The target is ribosome-binding factor A from the Patescibacteria group, a member of a protein family that helps the small ribosomal subunit mature. Its site combines a helix near the N-terminus with two loops, and mixes charged side chains with hydrophobic ones.

Target sequence: MSERQLKMSALISELAAEFLGSESNRLSLITVTRADISPDFARATIYISVFPDDKEEEALHFTRRKRAAFRDMLKKRLSVRRIPFVEFELDYGEKNRQRIDEISNDVQ

Starting binder, a nanobody: EVQLVESGGGLVQAGGSLRLSCAASGFTVSDYFMDWYRQAPGKQRVVVASIFGKRLEFYSNSVKGRFTISRDNAKNTVYLQMNSLKPEDTAVYYCAAMRAVDLDSWEDYWGQGTQVTVSS

The two are predicted to dock like this:
């Protein structure tokens, strides 16, 4: 990942954390863990973790419903002509590690 | 006119400390990613630390825990506090300012550099 991609990813992650801190859903704690931006800067994915775990799907729907509002915040806060498309996803770091372990153990 | 002027470099013994300053004019440091880069003799220039906004700070693994980047918005100045200096920290240190102006377009400014030499 280029230095510019890292910088933009960190900035978008910080703004997403600020945004979601003002937009809570009472049922769960939603934490921004990281953000990735595509090499052409056209797409940004914000990864979240959710507590408690059984509220993950509801929290994901909540954040996805707020995508337009977050993009409006980005337009106001970033000094750029165009803003990236934004997606919210669950942080797959722990889930990806578990899937790799299952594949390694020949789990089907 | 945009200018970045580094200062505070010099000769220091291993284990010592230095504080580098980067005075900026022609732009507001809080609007930019402010970076310190270094270039050791015969090596490529690499990022050492970066600061943006209220909480974004990044450090290379080689300096994490020893160097601290900071910003004084009132003086439009960025600092690099370098503690526990090692001979391998010997390099020319550059201040840089960077921001995106569009999705694929960035604005970059560079200082002239300041020499840091760490003797054993």
């Amino acid at each position: 990942m280029s230095e510019r991609q890292l910088k933009m990813s960190a900035l978008i992650s910080e703004l997403a954390a600020e945004f979601l801190g003002s937009e809570s859903n009472r049922l769960s704690l939603i934490t921004v863990t990281r953000a990735d931006i595509s090499p052409d800067f056209a797409r940004a994915t914000i990864y979240i973790s959710v507590f408690p775990d059984d509220k993950e799907e509801e929290a994901l729907h909540f954040t996805r419903r707020k995508r337009a509002a977050f993009r409006d915040m980005l337009k106001k806060r970033l000094s750029v002509r165009r803003i990236p498309f934004v997606e919210f996803e669950l942080d797959y770091g722990e889930k990806n590690r578990q899937r790799i372990d299952e594949i390694s153990n020949d789990v089907q | 006119e945009v200018q970045l002027v580094e200062s505070g470099g010099g000769l220091v013994q291993a284990g010592g400390s230095l504080r580098l300053s980067c005075a900026a004019s022609g732009f507001t440091v809080s609007d930019y990613f402010m970076d310190w880069y270094r270039q050791a003799p015969g090596k490529q220039r690499v990022v050492v630390a970066s600061i943006f906004g209220k909480r974004l700070e990044f450090y290379s693994n080689s300096v994490k825990g020893r160097f601290t980047i900071s910003r004084d918005n009132a003086k439009n100045t960025v600092y690099l506090q370098m503690n526990s200096l090692k001979p391998e920290d010997t390099a020319v240190y550059y201040c840089a300012a960077m921001r995106a102006v569009d999705l694929d377009s960035w604005e970059d400014y560079w200082g002239q550099g300041t020499q840091v030499t760490v003797s054993s």

Numbering is sequential along each chain, not by an antibody scheme. On the target, the helical part of the site runs from Glu3 to Glu14, and the loops supply Asp40 to Ala42 and Ser79 to Pro84.

All structures and outcomes here are computed predictions about the interface, not measurements. Each round edits the baseline, the best design so far, and edits carry forward only when they produce a new baseline.

## Round 1: A100V and V101S

In the binder's CDR3, Ala100 brushes target Met8, Ser79 and Val80, while Val101 grazes target Ser79 to Arg81. The prediction marks A100V with V101S as affinity-reducing.

Val100 rests more fully against target Met8 and Val80, but Ser101 keeps only a faint contact with Val80. Lost contact at 101 or awkward branching at 100 could be responsible.

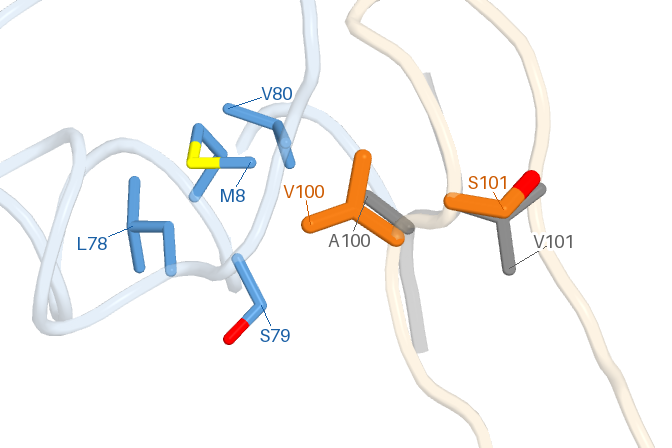
A100V and V101S, with old side chains in gray, new ones in orange, and target Met8, Leu78, Ser79 and Val80 in blue. In every panel, a dashed line is a polar contact in that particular model; some don't hold up in repeat predictions, and the text doesn't count them.

## Round 2: D102T and L103E

Binder Asp102, in CDR3, holds target Arg82 through a salt bridge and a hydrogen bond to its backbone. Its neighbor Leu103 nestles among target Phe41, Arg82, Ile83 and Pro84. With D102T and L103E, the binder's predicted grip is greatly loosened.

No reliable pose emerges. Plausibly, threonine gives up the charge pairing while glutamate brings a charge into a largely nonpolar patch.

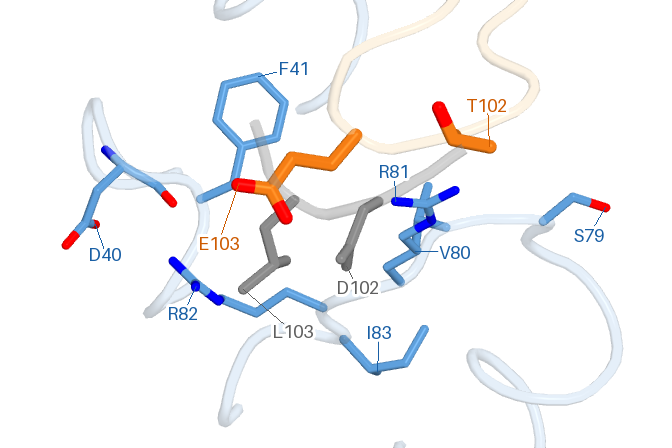
D102T and L103E beside target Asp40, Phe41 and Ser79 to Ile83.

## Round 3: D102W and W106E

Binder Asp102 pairs with target Arg82, and Trp106, also in CDR3, lies against target Arg4, Met8 and Phe41. D102W with W106E is expected to weaken binding severely.

The variant cannot be placed with confidence. It loses both a salt bridge partner and a broad aromatic surface, and either loss might matter.

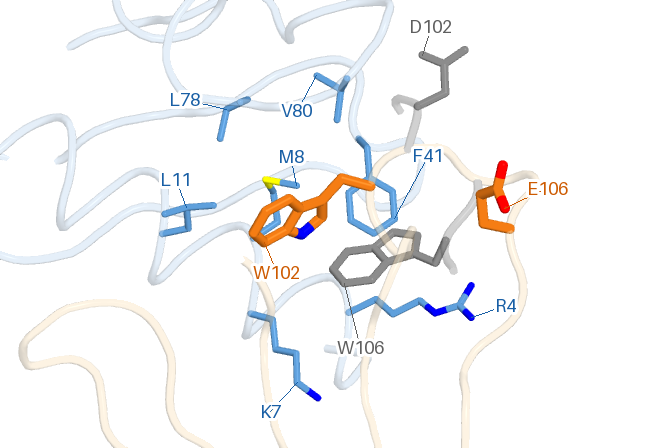
D102W and W106E laid onto the baseline pose, with target residues including Arg4, Met8, Phe41 and Val80.

## Round 4: F33W and L56I

The binder's Phe33, in CDR1, contacts target Lys7 and Leu11. Its Leu56, in CDR2, contacts target Ala10, Leu11 and Glu14. The thing to know about F33W with L56I is that it leaves the modelled interaction about the same, so the baseline stands.

Ile56 keeps leucine's partners. Trp33 retains target Lys7 but loses Leu11, and binder Trp106 loses target Met8. Preserving aromatic and aliphatic character may explain the tolerance.

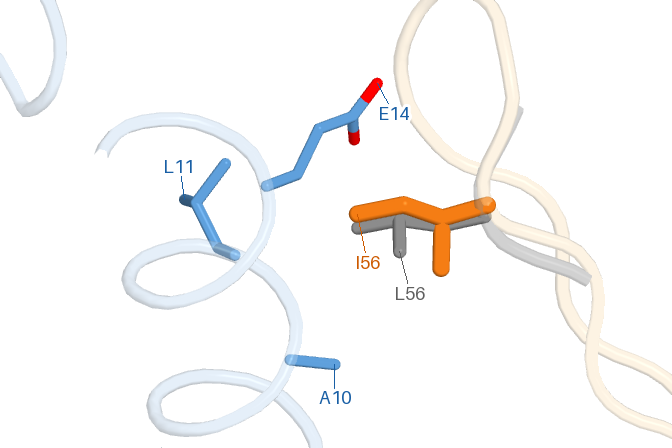
L56I beside target Ala10, Leu11 and Glu14.

## Round 5: A100V and D102N

Binder Ala100 sits lightly by target Met8, Ser79 and Val80, and Asp102 bonds to target Arg82. The computed verdict on A100V with D102N is a loss.

The new contacts are uncertain. Asparagine has aspartate's shape without its charge, which suggests a lost salt bridge, but Val100 also appears in the weaker variant of round 1.

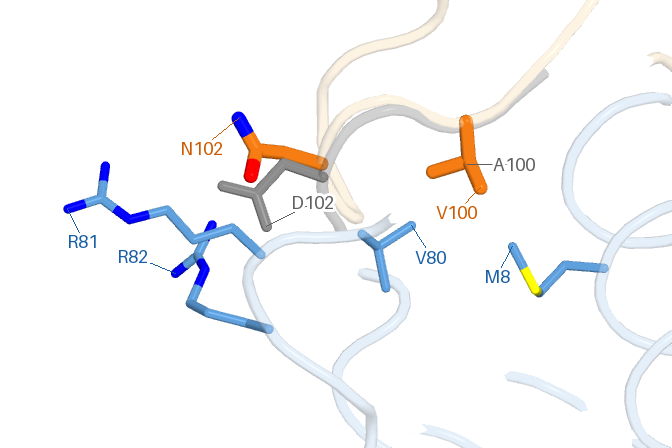
A100V and D102N laid onto the baseline pose, near target Met8, Val80, Arg81 and Arg82.

## Round 6: L103G and D108L

Binder Leu103 fills the patch between target Phe41 and Pro84, while Asp108, further along CDR3, forms a salt bridge with target Arg4. L103G with D108L is classed as reducing predicted affinity.

There is no dependable pose to inspect. Glycine has no side chain to fill the patch and leucine cannot pair with a charge, so both edits may contribute.

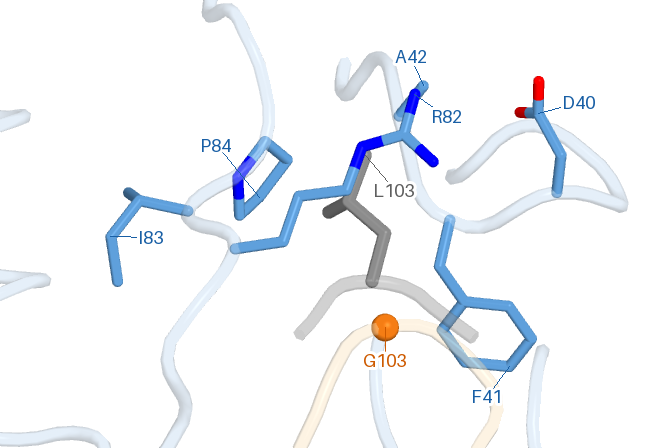
L103G among target Asp40 to Ala42 and Arg82 to Pro84.

## Round 7: W106F

Binder Trp106 spans target Arg4, Met8 and Phe41. The binder is altered by W106F alone, and its modelled grip is thereby loosened.

The pose is unresolved, but this single edit suggests that being aromatic is not enough. Tryptophan's larger ring system probably covers surface that phenylalanine cannot reach.

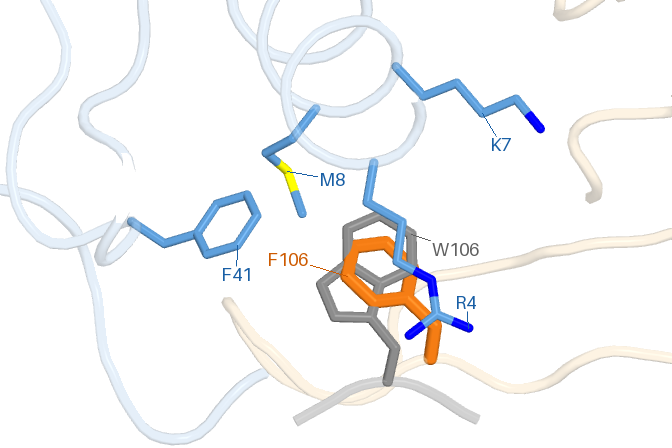
W106F with target Arg4, Lys7, Met8 and Phe41.

## Round 8: A100T

Binder Ala100 makes only glancing contact with target Met8, Ser79 and Val80. A100T is expected to weaken binding.

No trustworthy contacts are available for threonine. Its hydroxyl may suit the nonpolar neighbors poorly, or its branching next to the backbone, shared with valine, may disturb the loop.

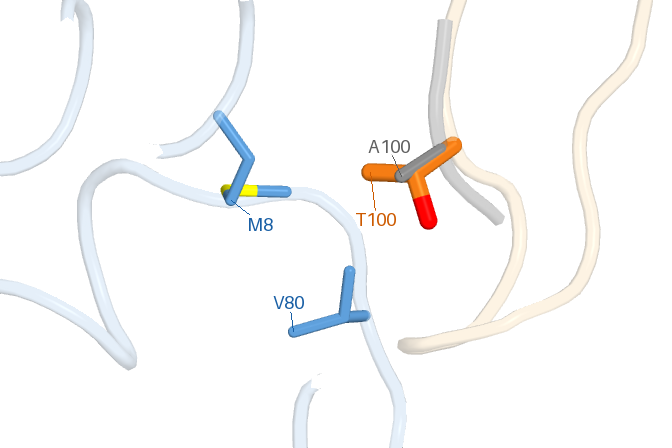
A100T near target Met8 and Val80.

## Round 9: A100S and V101Y

Binder Ala100 and Val101 skim the target around Met8 and Ser79 to Arg81. The point about A100S with V101Y is that it sharply weakens the predicted interaction.

The binder's placement is unclear. A polar serine beside hydrophobic residues could be costly, as could a bulky tyrosine against the target loop.

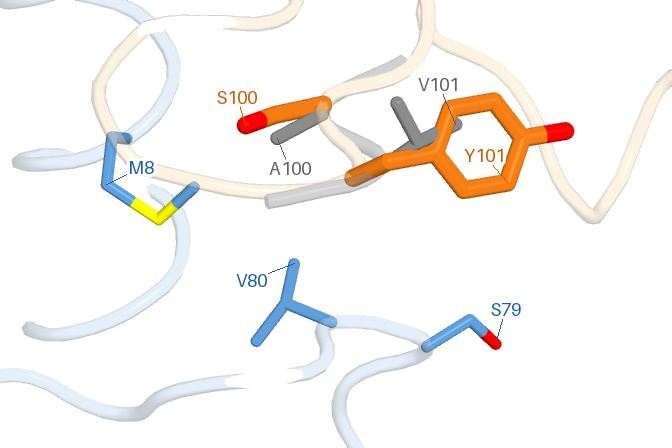
A100S and V101Y laid onto the baseline pose, by target Met8, Ser79 and Val80.

## Round 10: L56I and A100P

Binder Leu56 leans on target Ala10, Leu11 and Glu14, while Ala100 only just reaches target Met8, Ser79 and Val80. For L56I with A100P, the computed verdict is a gain, and both edits enter the baseline.

Pro100 settles against target Met8, Leu11 and Val80. Ile56 contacts target Ala10 and Glu14, and binder Phe58 gains target Lys7. Proline adds nonpolar surface while restricting the backbone, so it may hold CDR3 in a shape that valine, threonine and serine do not. The neutral round 4, which includes L56I, points toward proline, although neither edit is tested alone.

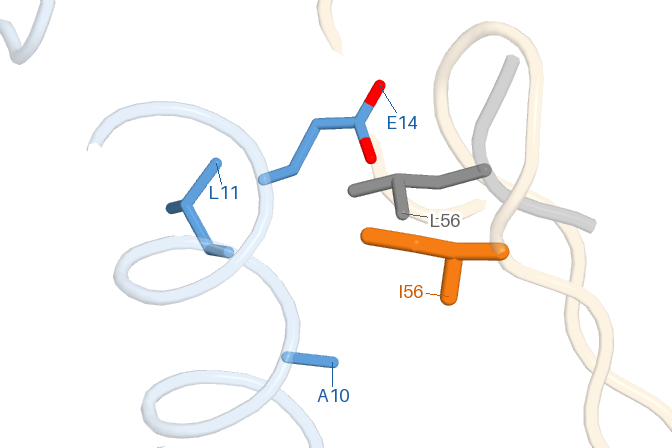
L56I alongside target Ala10, Leu11 and Glu14.

## Round 11: E57I

Binder Glu57, in CDR2, has no consistent contact with the target. The prediction labels E57I affinity-enhancing, and it joins the baseline.

Ile57 has no lasting target partner either, so contacts do not explain the gain. An indirect effect on CDR2 shape or charge is possible.

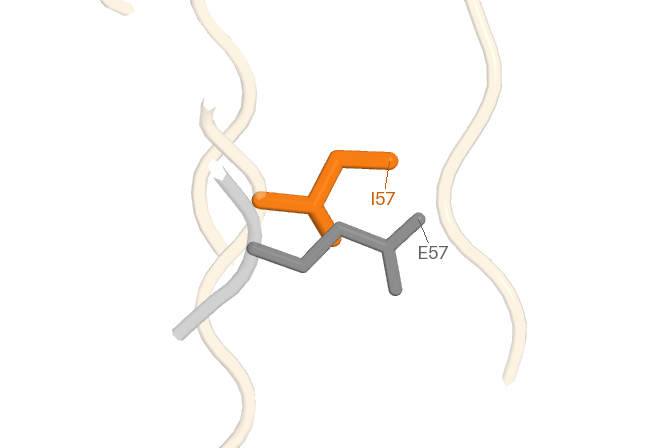
E57I, with no target residue close enough to be drawn.

## Round 12: D102S and L103I

In this baseline, binder Asp102 touches target Arg81 as well as bonding to Arg82, and Leu103 contacts target Phe41, Ala42 and Arg82 to Pro84. Altering the binder by D102S and L103I loosens its predicted grip drastically.

Ser102 keeps only target Arg81, and binder Ile103 keeps only target Phe41 and Arg82. The pose shifts, bringing binder Phe58 against the target's own Ile103 and binder Lys64 into a salt bridge with target Glu102. These additions apparently cannot replace the lost hold on the loops.

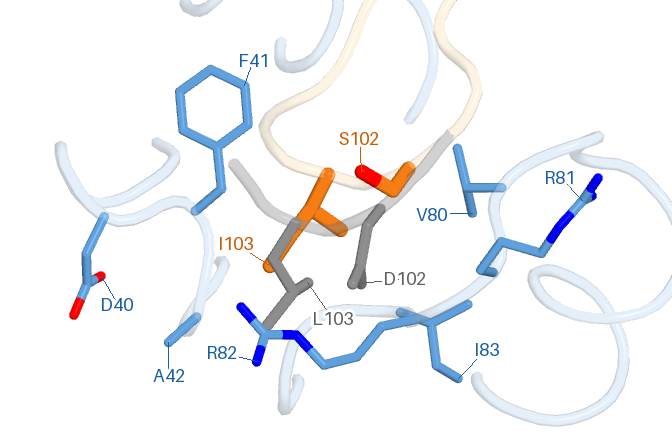
D102S and L103I with target Asp40 to Ala42 and Val80 to Ile83.

## Round 13: D35E and L103I

Binder Asp35, in CDR1, forms a salt bridge with target Lys7, and Leu103 sits between the two target loops. D35E with L103I is expected to weaken binding greatly.

No convincing pose results. Both edits preserve chemistry while changing length or branching, so geometry seems important. L103I is shared with round 12, which makes it a suspect without isolating it.

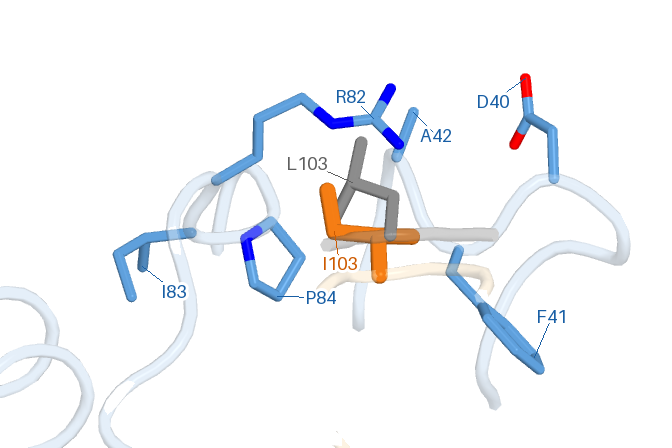
L103I among target Asp40 to Ala42 and Arg82 to Pro84.

## Round 14: I56F

In the current baseline, binder Ile56 lies along target Ala10, Leu11 and Glu14. The thing to know about I56F is that it weakens the modelled interaction.

Phe56 meets target Leu6 and Ala10 in a shifted pose. Binder Lys54 and Arg55 gain backbone hydrogen bonds to target Glu14, but binder Tyr37, Phe58 and Leu103 lose their packing against target Glu3, Ala10 and Ala42, respectively. Binder Asp35 also approaches the like-charged target Glu3. The ring is probably too bulky for the original fit.

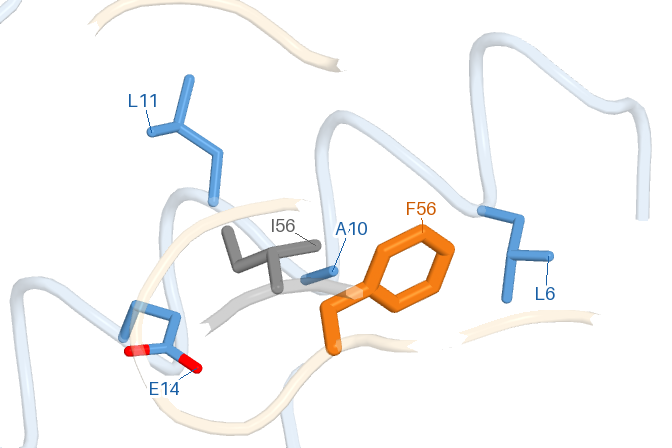
I56F with target Leu6, Ala10, Leu11 and Glu14.

## Round 15: V101I and D104G

Binder Val101 now shares a backbone-to-backbone hydrogen bond with target Arg81, and Asp104, also in CDR3, forms a salt bridge with target Arg82. The predicted verdict on V101I with D104G is a gain, and both are carried forward.

Ile101 preserves the backbone bond. Gly104 gives up the salt bridge and merely brushes target Asp40 and Phe41, while binder Trp106 loses target Met8. These contacts do not account for the improvement. Glycine may ease a turn in CDR3, or isoleucine may support its backbone.

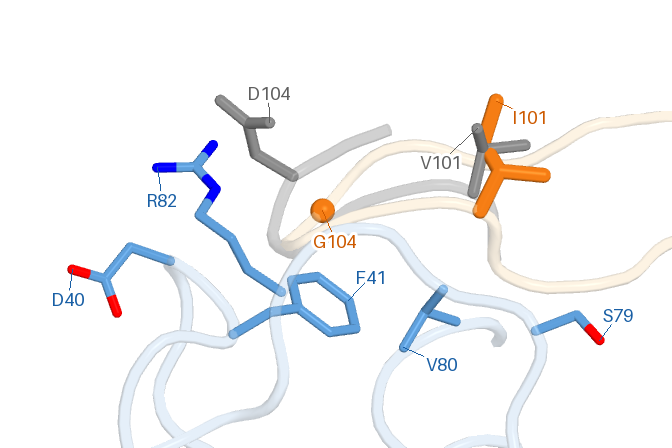
V101I and D104G near target Asp40, Phe41, Ser79, Val80 and Arg82.

## Round 16: L103T

Binder Leu103 fits against target Ala42, Arg82, Ile83 and Pro84. The prediction marks L103T as strongly affinity-reducing.

Thr103 reaches only target Phe41 and Arg82. Binder Trp106 regains target Met8, while binder Arg55 loses target Glu14. This single edit isolates position 103, where threonine is probably too short and polar to fill the patch.

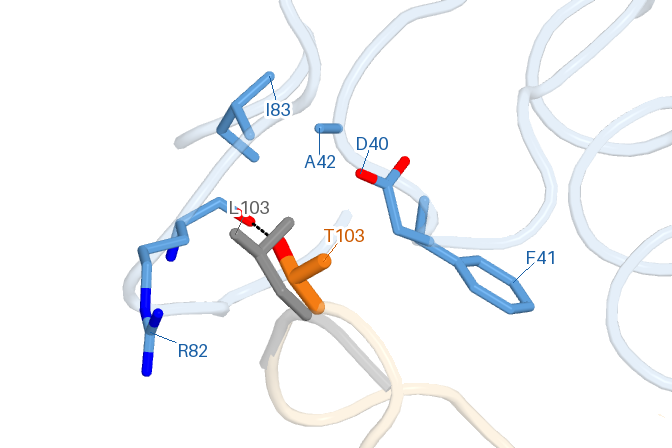
L103T, with the old binder laid onto the new pose, beside target Asp40 to Ala42, Arg82 and Ile83.

## Round 17: M98S and D102V

Binder Met98, in CDR3, grazes target Arg4 and Lys7. Asp102 rests against target Arg81 and Arg82, with its hydrogen bond and salt bridge to the latter. With M98S and D102V, the binder's computed grip becomes far looser.

Ser98 faintly contacts target Lys7, Val102 keeps only target Arg81, and binder Arg55 loses target Glu14. Valine's inability to make aspartate's polar bonds is the likelier cause, though M98S may contribute.

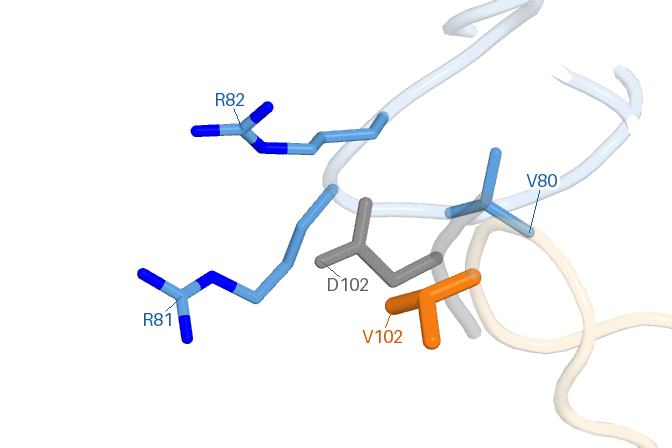
D102V beside target Val80, Arg81 and Arg82.

## The resulting design

The overall best is the design from round 15, carrying L56I, E57I, A100P, V101I and D104G. It ranks far above the start in predicted binding, and its interface is modelled with moderate confidence.

Final sequence: EVQLVESGGGLVQAGGSLRLSCAASGFTVSDYFMDWYRQAPGKQRVVVASIFGKRIIFYSNSVKGRFTISRDNAKNTVYLQMNSLKPEDTAVYYCAAMRPIDLGSWEDYWGQGTQVTVSS

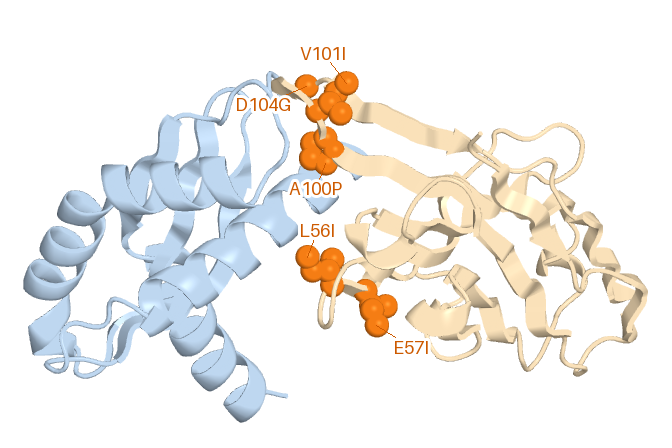
The whole final complex, with the target pale blue, the binder pale orange, and side chains that differ from the start as orange spheres.

## What this target wants

At the target loops, the predictions favor leucine at binder position 103 to fill the nonpolar patch, and aspartate at 102 to engage both the charge and the backbone of target Arg82. Every variant replacing either fares worse, although Asp102 is never changed alone. Around them, the preferred CDR3 has proline at 100, isoleucine at 101 and glycine at 104, so a second acid facing Arg82 appears unnecessary.

Along the target helix, the predictions favor tryptophan at binder position 106 and a medium aliphatic residue at 56, with isoleucine preferred over glutamate at the noncontacting 57. Binder Phe33, Phe52 and Phe58 cover target Lys7, Ala10 and Leu11. Binder Asp35 and Asp108 pair with target Lys7 and Arg4, and binder Tyr37 hydrogen-bonds to target Glu3, though their separate contributions are untested.

On the binder, the predictions argue against polar or beta-branched residues at 100, losing the acid at 102, short or polar residues at 103, a smaller ring at 106 and a bulky ring at 56.